Biochemist: The site on this ESAT-6-like protein from Cellulomonas is a long helical surface, rich in leucine and other nonpolar residues but interrupted by polar ones. How does a 65-residue minibinder cover the greasy parts without stranding polar groups away from water?

The target: MDHLAQAARDRVPDRGERGELGEDPRYAARMSELKVDPDELDSAVADIRASVTNVETSLDTLTVDLQSLSAQWTGAASDAFQSAYRSWNGDMSRMAANLRAIADLLHRASVAYTRTEAAVVERCS

The starting binder: DDDDDDDAAARFAAILAAPKRRQRRDLRRAADKINRILDALDDDDDDDDAIRRVLPPMYRFVDSM

Modelled complex:
């Protein structure tokens, strides 16, 4: 498996005749890479933050529901499940915190991107 | 002995199934948005490196849910 994956990376691609056709209309299509609009970036940050809130709320609800149900099931197996859930809840909380930290970094990138755009516009006026 | 514990484990798994699926979807959606943004940004920023360290463990965790 890993050997085949490496060989696939080394193989000549089965693509067509792309290459150094810079003056053709196909060059313009190649320049159609995704551009980051600051407003779209801010919207994405808000969506990420909403997802984090949804996860945190869901974890709180599950914790309460499972505590209620575990009162009906006791013993060593129940203790093992409660311990596993506690560990999983911690992992989920850590992922949510990581997402929140990333949202903060992306917001900072949005501000920096807006400054660069303004500088370019000023230069081209 | 073990049969009763297995039945209880199945009940807890069933209770968790739908909420975990929704949580997995929400986390994956967020990770995909982050990944798309990173692809659009230049790679000459230290903040990109910090995000790149977090993203693969996130995907692995989501896939294990």
């Amino acid at each position: 498996m890993d050997h085949l994956a490496q060989a696939a990376r080394d193989r000549v691609p089965d693509r067509g005749e792309r290459g150094e056709l810079g003056e053709d209309p196909r060059y313009a299509a190649r320049m159609s890479e995704l551009k980051v609009d600051p407003d779209e970036l801010d919207s994405a940050v808000a969506d990420i933050r909403a997802s984090v809130t949804n996860v945190e709320t869901s974890l709180d609800t599950l914790t309460v529901d499972l505590q209620s149900l575990s009162a009906q099931w006791t013993g060593a197996a129940s203790d093992a499940f409660q311990s596993a859930y506690r560990s999983w809840n911690g992992d989920m909380s850590r992922m949510a915190a990581n997402l929140r930290a990333i949202a903060d970094l992306l917001h900072r990138a949005s501000v920096a991107y807006t400054r660069t755009e303004a500088a370019v516009v000023e230069r081209c006026s | 002995d073990d049969d009763d514990d297995d039945d209880a484990a199945a009940r807890f798994a069933a209770i968790l199934a739908a909420p975990k699926r929704r949580q997995r979807r929400d986390l994956r959606r967020a990770a995909d948005k982050i990944n798309r943004i990173l692809d659009a940004l230049d790679d000459d920023d230290d903040d990109d490196d910090a995000i790149r360290r977090v993203l693969p463990p996130m995907y692995r965790f989501v896939d294990s849910m």

Structural biologist: It lays two helices along the site, and each trial mutates the best version so far, the working design. All structures and binding effects here are predicted, not measured.

Biochemist: The first trial is A9F/K20S/I51Q. Binder A9 rests on target F81, K20 on W88, and I51 on I102, L105 and L106. Is predicted affinity left intact?

Structural biologist: No, it drops sharply, and no reliable pose emerges. A polar glutamine plausibly suits that aliphatic patch poorly, but the other mutations could also be responsible.

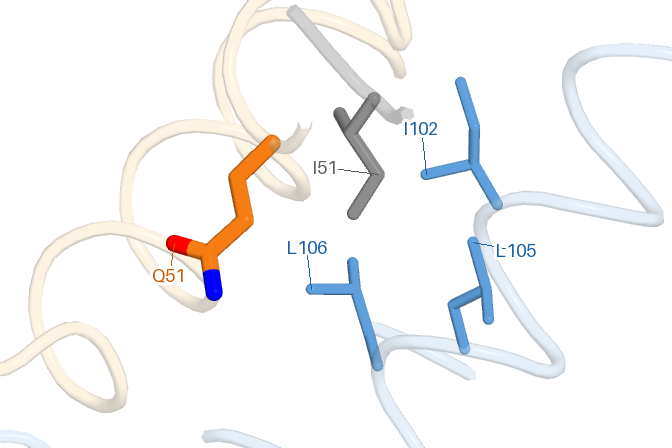
I51Q laid onto the earlier pose by target I102, L105 and L106, with the old side chain gray, the new one orange and target residues blue. The close-ups each come from a single predicted structure, whose polar contacts are dashed; the discussion ignores those that don't recur across predictions.

Biochemist: Binder R36, in the first helix, has no lasting contact with the target. Could R36I cost some predicted grip?

Structural biologist: No, the modelled grip stays about as before. Isoleucine finds no steady partner either, so this position seems to contribute little. We keep the starting design.

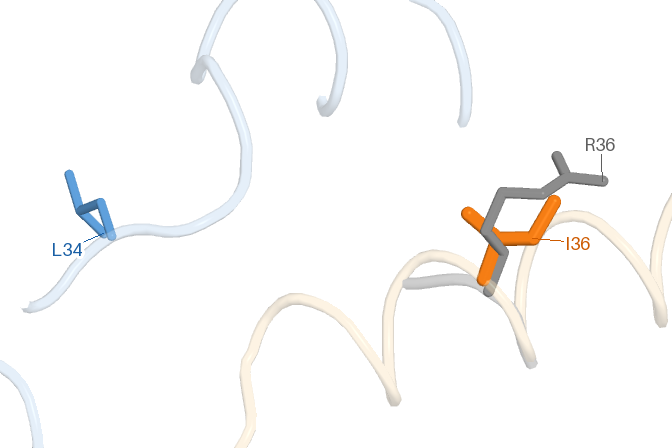
R36I, shown with target L34.

Biochemist: Next is D5G/D47E/F61M. Binder D5 touches target A77, binder D47 grazes L105, and F61 lies against D91, M92 and M95. True or false: predicted binding changes very little.

Structural biologist: False; it deteriorates, and the binder's placement becomes uncertain. Losing a broad ring over the target's methionines may hurt, though the mutations can't be separated.

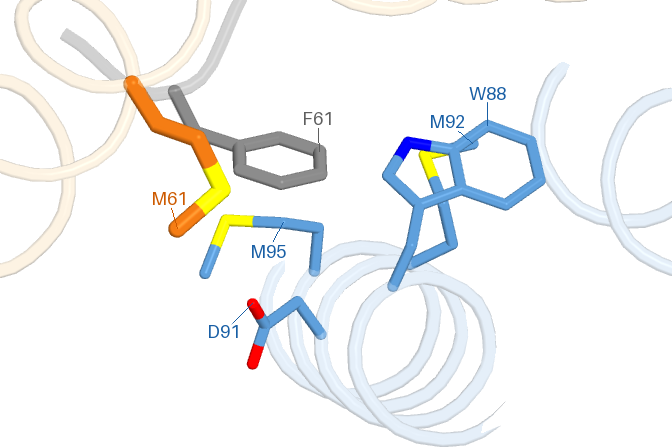
F61M laid onto the earlier pose, with target W88, D91, M92 and M95.

Biochemist: Binder Q23, midway along the first helix, hydrogen-bonds to target S58 and packs against it and M92. What's the verdict on Q23E?

Structural biologist: Strongly unfavourable, with much weaker predicted binding and no dependable pose. Glutamate has nearly the same shape, but it carries a charge and its side chain cannot donate a hydrogen bond. Burying that charge in largely nonpolar surroundings is probably the cost.

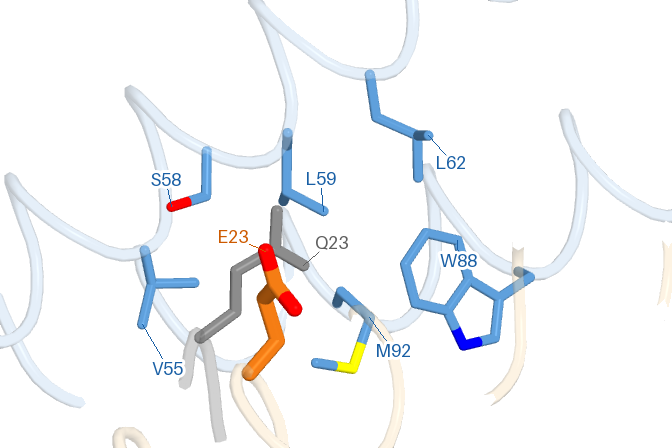
Q23E among target V55, S58, L59, L62, W88 and M92.

Biochemist: Binder A8 touches target W73, and K33 forms a salt bridge with target D47. Does A8D/K33A disrupt the modelled association?

Structural biologist: No, it is essentially unaffected. D8 lets go of W73, while A33 gives up the salt bridge and touches target A44. Neither old contact looks essential, although new ones elsewhere, such as binder D26 with target S51, may compensate. The starting design stays.

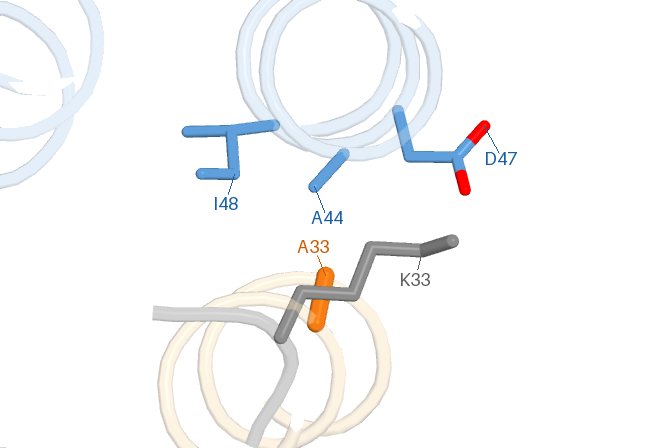
K33A beside target A44, D47 and I48.

Biochemist: Now L16R/L41F/I51Y. Binder L16 sits on target L62, binder L41 just brushes V36, and I51 covers I102, L105 and L106. Which way does predicted binding move?

Structural biologist: Steeply downward, with no trustworthy pose. Arginine brings charge to a leucine surface, and either new ring might crowd its neighbours. Any of these could explain it.

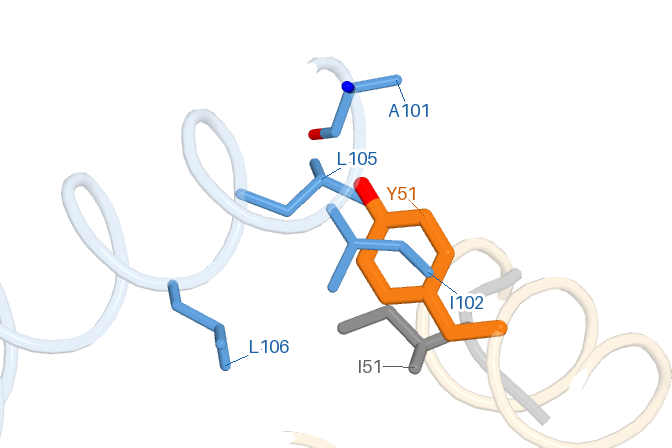
I51Y laid onto the earlier pose, with target A101, I102, L105 and L106.

Biochemist: Binder I34 packs against target I48 and I102. Does I34V leave predicted affinity intact?

Structural biologist: It actually increases. Valine keeps both partners, and neighbouring K33 now touches target I48. The helix may settle slightly differently, but the contacts don't really explain the gain. I34V enters the working design.

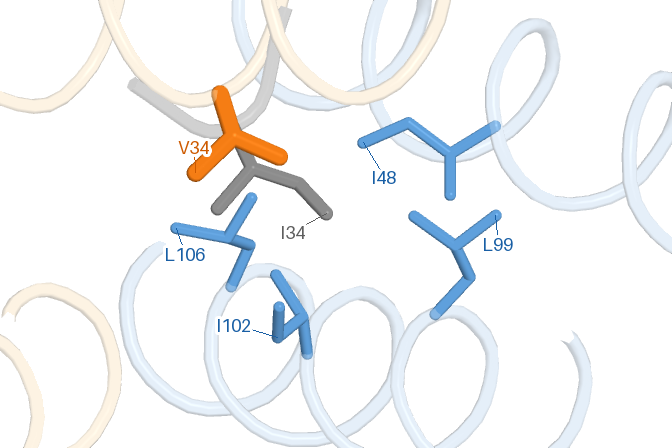
I34V with target I48, L99, I102 and L106.

Biochemist: In the first helix, binder A8 meets target W73 and P19 meets L62. Could A8P/P19Y loosen the predicted grip?

Structural biologist: No, it tightens. P8 stays on W73, while Y19 packs on target T61 and L62 and hydrogen-bonds to D65. Tyrosine suits such a border, offering a ring to the leucine and a hydroxyl to the carboxylate. Removing a mid-helix proline may also help. The credit can't be divided, and both mutations carry forward.

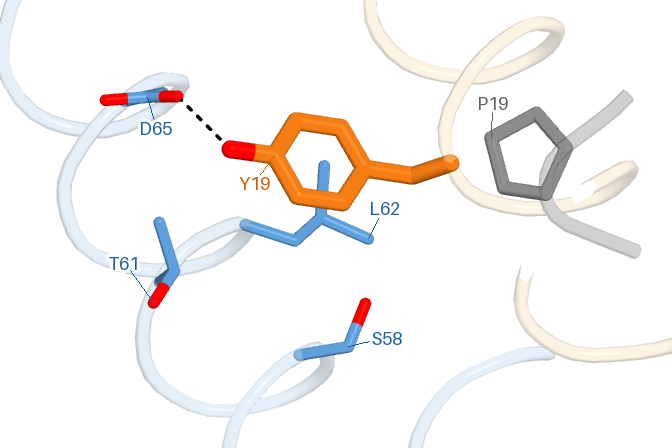
P19Y with target S58, T61, L62 and D65.

Biochemist: In this working design, binder I15 contacts target L66 and I51 contacts I102. True or false: I15Y/I51M makes little difference to predicted binding.

Structural biologist: False; it deteriorates badly, and no convincing pose remains. Both replacements can pack against nonpolar surfaces, so shape may be the problem, at either position or both.

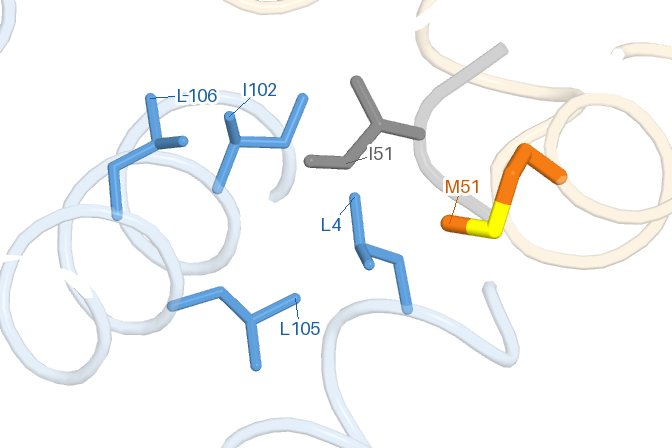
I51M laid onto the earlier pose, with target L4, I102, L105 and L106.

Biochemist: What's the verdict on L16M, where the binder's leucine lies against target L62?

Structural biologist: Neutral, with predicted binding about unchanged. Methionine keeps L62 and also reaches target L66, Y85 and W88, so touching more residues need not bring a gain. The working design retains leucine.

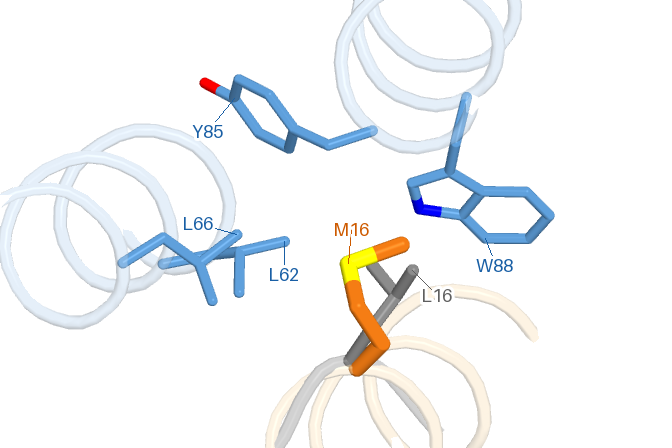
L16M among target L62, L66, Y85 and W88.

Biochemist: Binder K33 now lies along target A44, D47 and I48, with its salt bridge to D47. Does K33M disrupt the predicted association?

Structural biologist: No, it is largely unaffected. Methionine still packs on target D47 and I48. Together with the alanine variant, this suggests the salt bridge adds little, perhaps because water competes for both charges. Lysine stays.

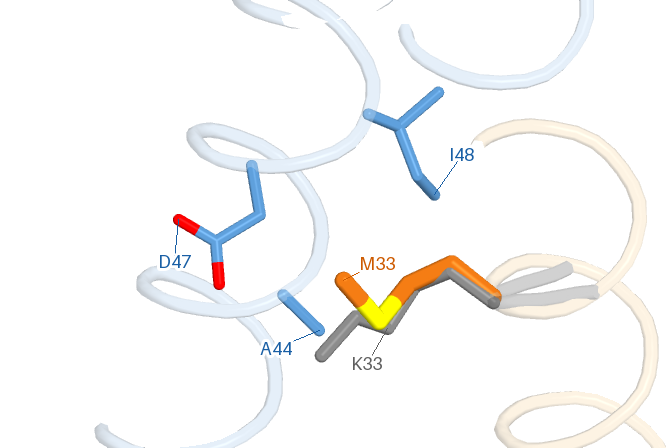
K33M beside target A44, D47 and I48.

Biochemist: Binder I37, late in the first helix, touches target L41, A44 and L106. In which direction does I37L shift predicted binding?

Structural biologist: In neither, to speak of. Leucine holds target L41 and A44 but loses L106. The patch seems to accept different branching, and the mutation isn't adopted.

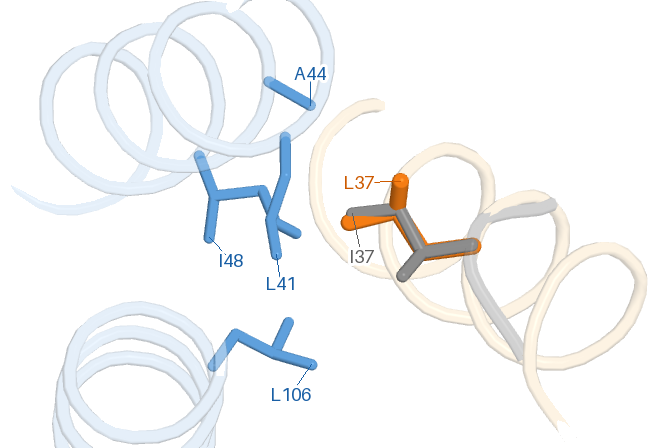
I37L with target L41, A44, I48 and L106.

Biochemist: And I37V, which shortens that same isoleucine? Is predicted affinity intact?

Structural biologist: Yes, about intact. Valine keeps only target L106, the partner leucine loses, and binder A40 slips off target V36. Apparently several aliphatic side chains serve here. We stay with isoleucine.

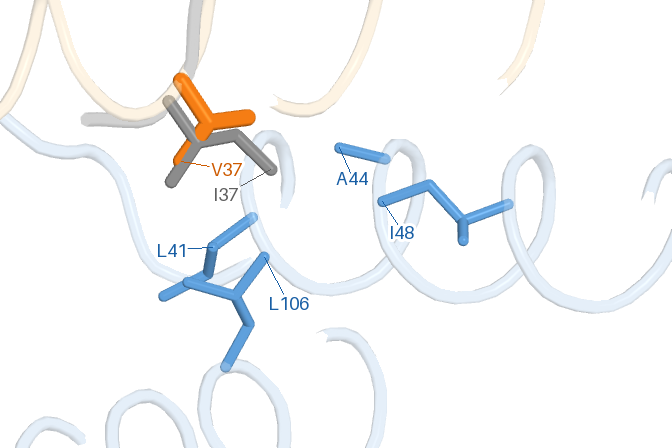
I37V with target L41, A44, I48 and L106.

Biochemist: Next comes L16M/A31F/M58Y. Binder L16 is on target L62, A31 hardly reaches L99, and M58, in the second helix, is on M95 and L99. Could this cost predicted grip?

Structural biologist: No, the modelled grip tightens. M16 again spreads over target L62, L66, Y85 and W88. F31 packs on M95 and L99, and Y58 lies on M95 and hydrogen-bonds to N98. Since L16M alone is neutral, the rings are the likelier cause, perhaps by filling space and pairing with a polar neighbour, though neither is tested alone. All three join the working design.

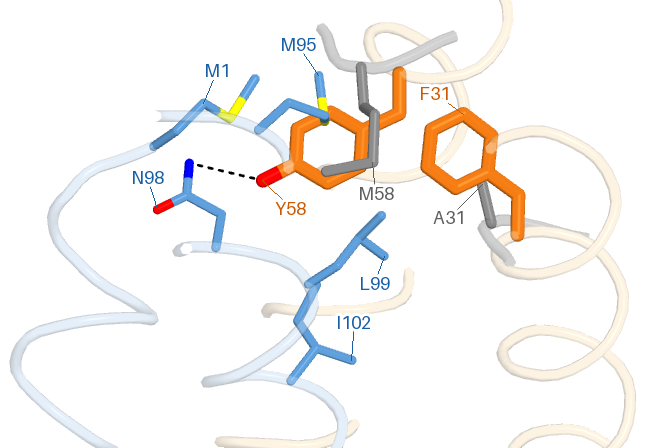
M58Y and A31F with target M1, M95, N98, L99 and I102.

Biochemist: Binder V34 now contacts target I48, I102 and L106. True or false: V34M barely alters predicted binding.

Structural biologist: False; it improves. Methionine keeps those partners and extends to target L99, while binder L41 gains target A109. A flexible chain may adapt well to this pocket, though some contacts elsewhere fade, including a hydrogen bond from binder Q23 to target W88. M34 carries forward.

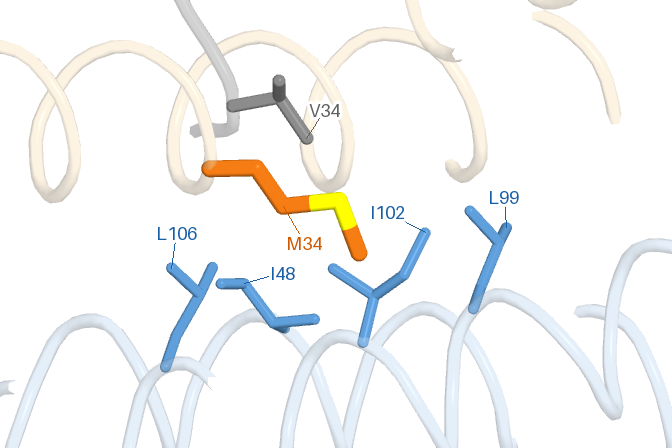
V34M among target I48, L99, I102 and L106.

Biochemist: What's the verdict on M34I, which puts the original residue back where methionine meets target I48, L99, I102 and L106?

Structural biologist: Neutral; predicted binding hardly moves. Isoleucine loses L99 and keeps the rest, so that extra reach can't be the whole story. Valine beats isoleucine in the earlier background, yet here isoleucine matches the methionine that beats valine. The preference may depend on neighbours such as binder F31, and the contacts don't settle it. Methionine remains.

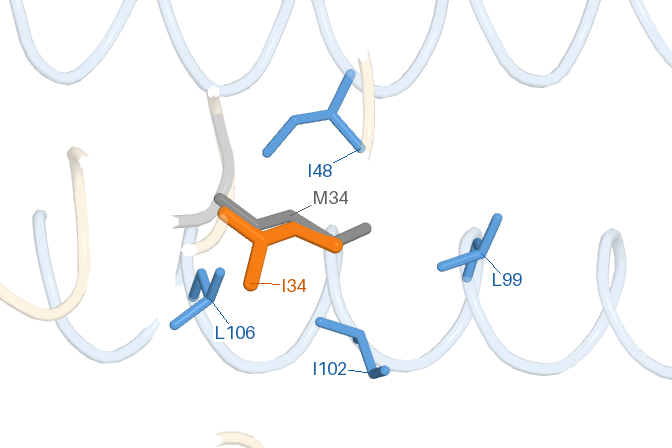
M34I among target I48, L99, I102 and L106.

Biochemist: Binder D44, in a loop, and R53, in the second helix, have no steady partners, while I51 packs on target I102, L105 and L106. Does D44S/I51F/R53Q disrupt the modelled association?

Structural biologist: Yes, severely, and the pose shifts. F51 makes no lasting contact, nor does Q53, and S44 only grazes target K35. Binder I37 also loses target L41 and V45. The ring may not fit where isoleucine does. Every variant altering position 51 fares far worse in the predictions, but each carries other mutations too.

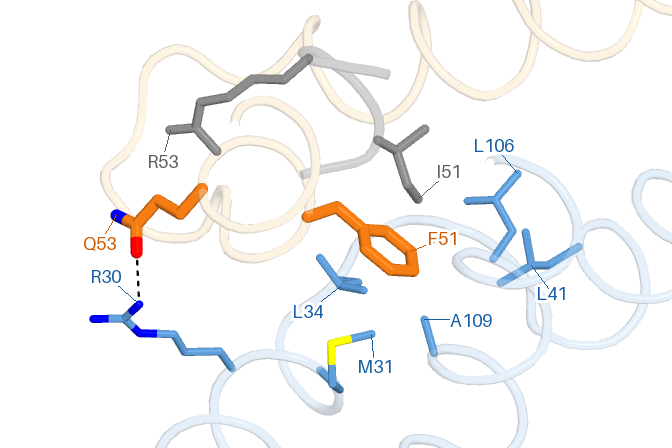
I51F and R53Q, with the old binder laid onto the new pose, near target R30, M31, L34, L41, L106 and A109.

Biochemist: In the binder's second helix, D47 grazes target L105 and P57 has no regular contact. Which direction does predicted binding take with D47E/P57V?

Structural biologist: Sharply downward, with a shifted pose. V57 packs on target N98 and I102, but E47 has no steady partner, and binder M34 loses target I48 and L106. Proline may set a backbone shape that keeps the helices seated. However, D47E also appears in an earlier weakened variant, so it can't be excluded.

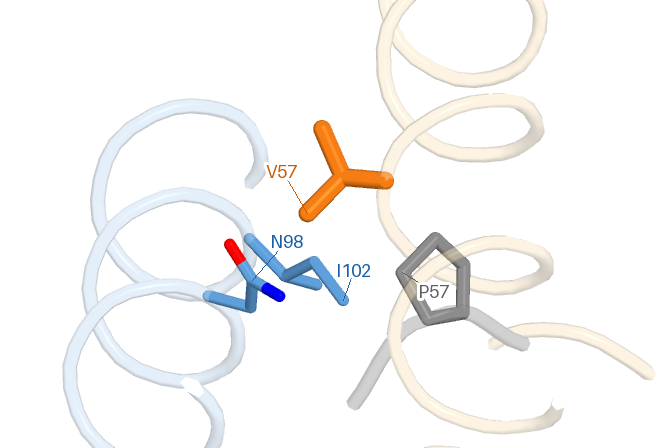
P57V, with the old binder laid onto the new pose, beside target N98 and I102.

Biochemist: Which design comes out best overall?

Structural biologist: The one carrying A8P/L16M/P19Y/A31F/I34M/M58Y, which has a confidently modelled interface and is predicted to bind far better than the start.

Its sequence: DDDDDDDPAARFAAIMAAYKRRQRRDLRRAFDKMNRILDALDDDDDDDDAIRRVLPPYYRFVDSM

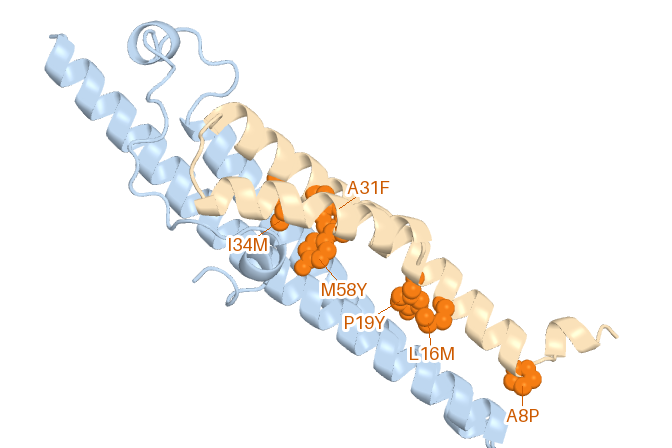
The final complex, with the target pale blue, the binder pale orange and side chains that differ from the start as orange spheres.

Biochemist: So what does this target want from a binder?

Structural biologist: The predictions favor a continuous nonpolar face. Binder F12, I15 and M16 cover the region of target L62, L66 and the nearby aromatics. L27, F31 and F61 cover M92, M95 and L99, while M34, I37 and I51 pack around I48, I102 and L106. Several of those roles rest on modelled contacts alone. Positions 34 and 37 accept more than one aliphatic shape, and 16 takes leucine or methionine.

At the polar interruptions, the models favor uncharged hydrogen-bonding groups: binder Q23 for target S58, and tyrosines at 19 and 58 for D65 and N98. Binder R36 and the K33 salt bridge appear dispensable. The clearest thing to avoid is a negative charge at 23. More tentatively, the predictions favor keeping the binder's I51, D47 and P57, and distrusting any new contact that comes with unseating the nonpolar core.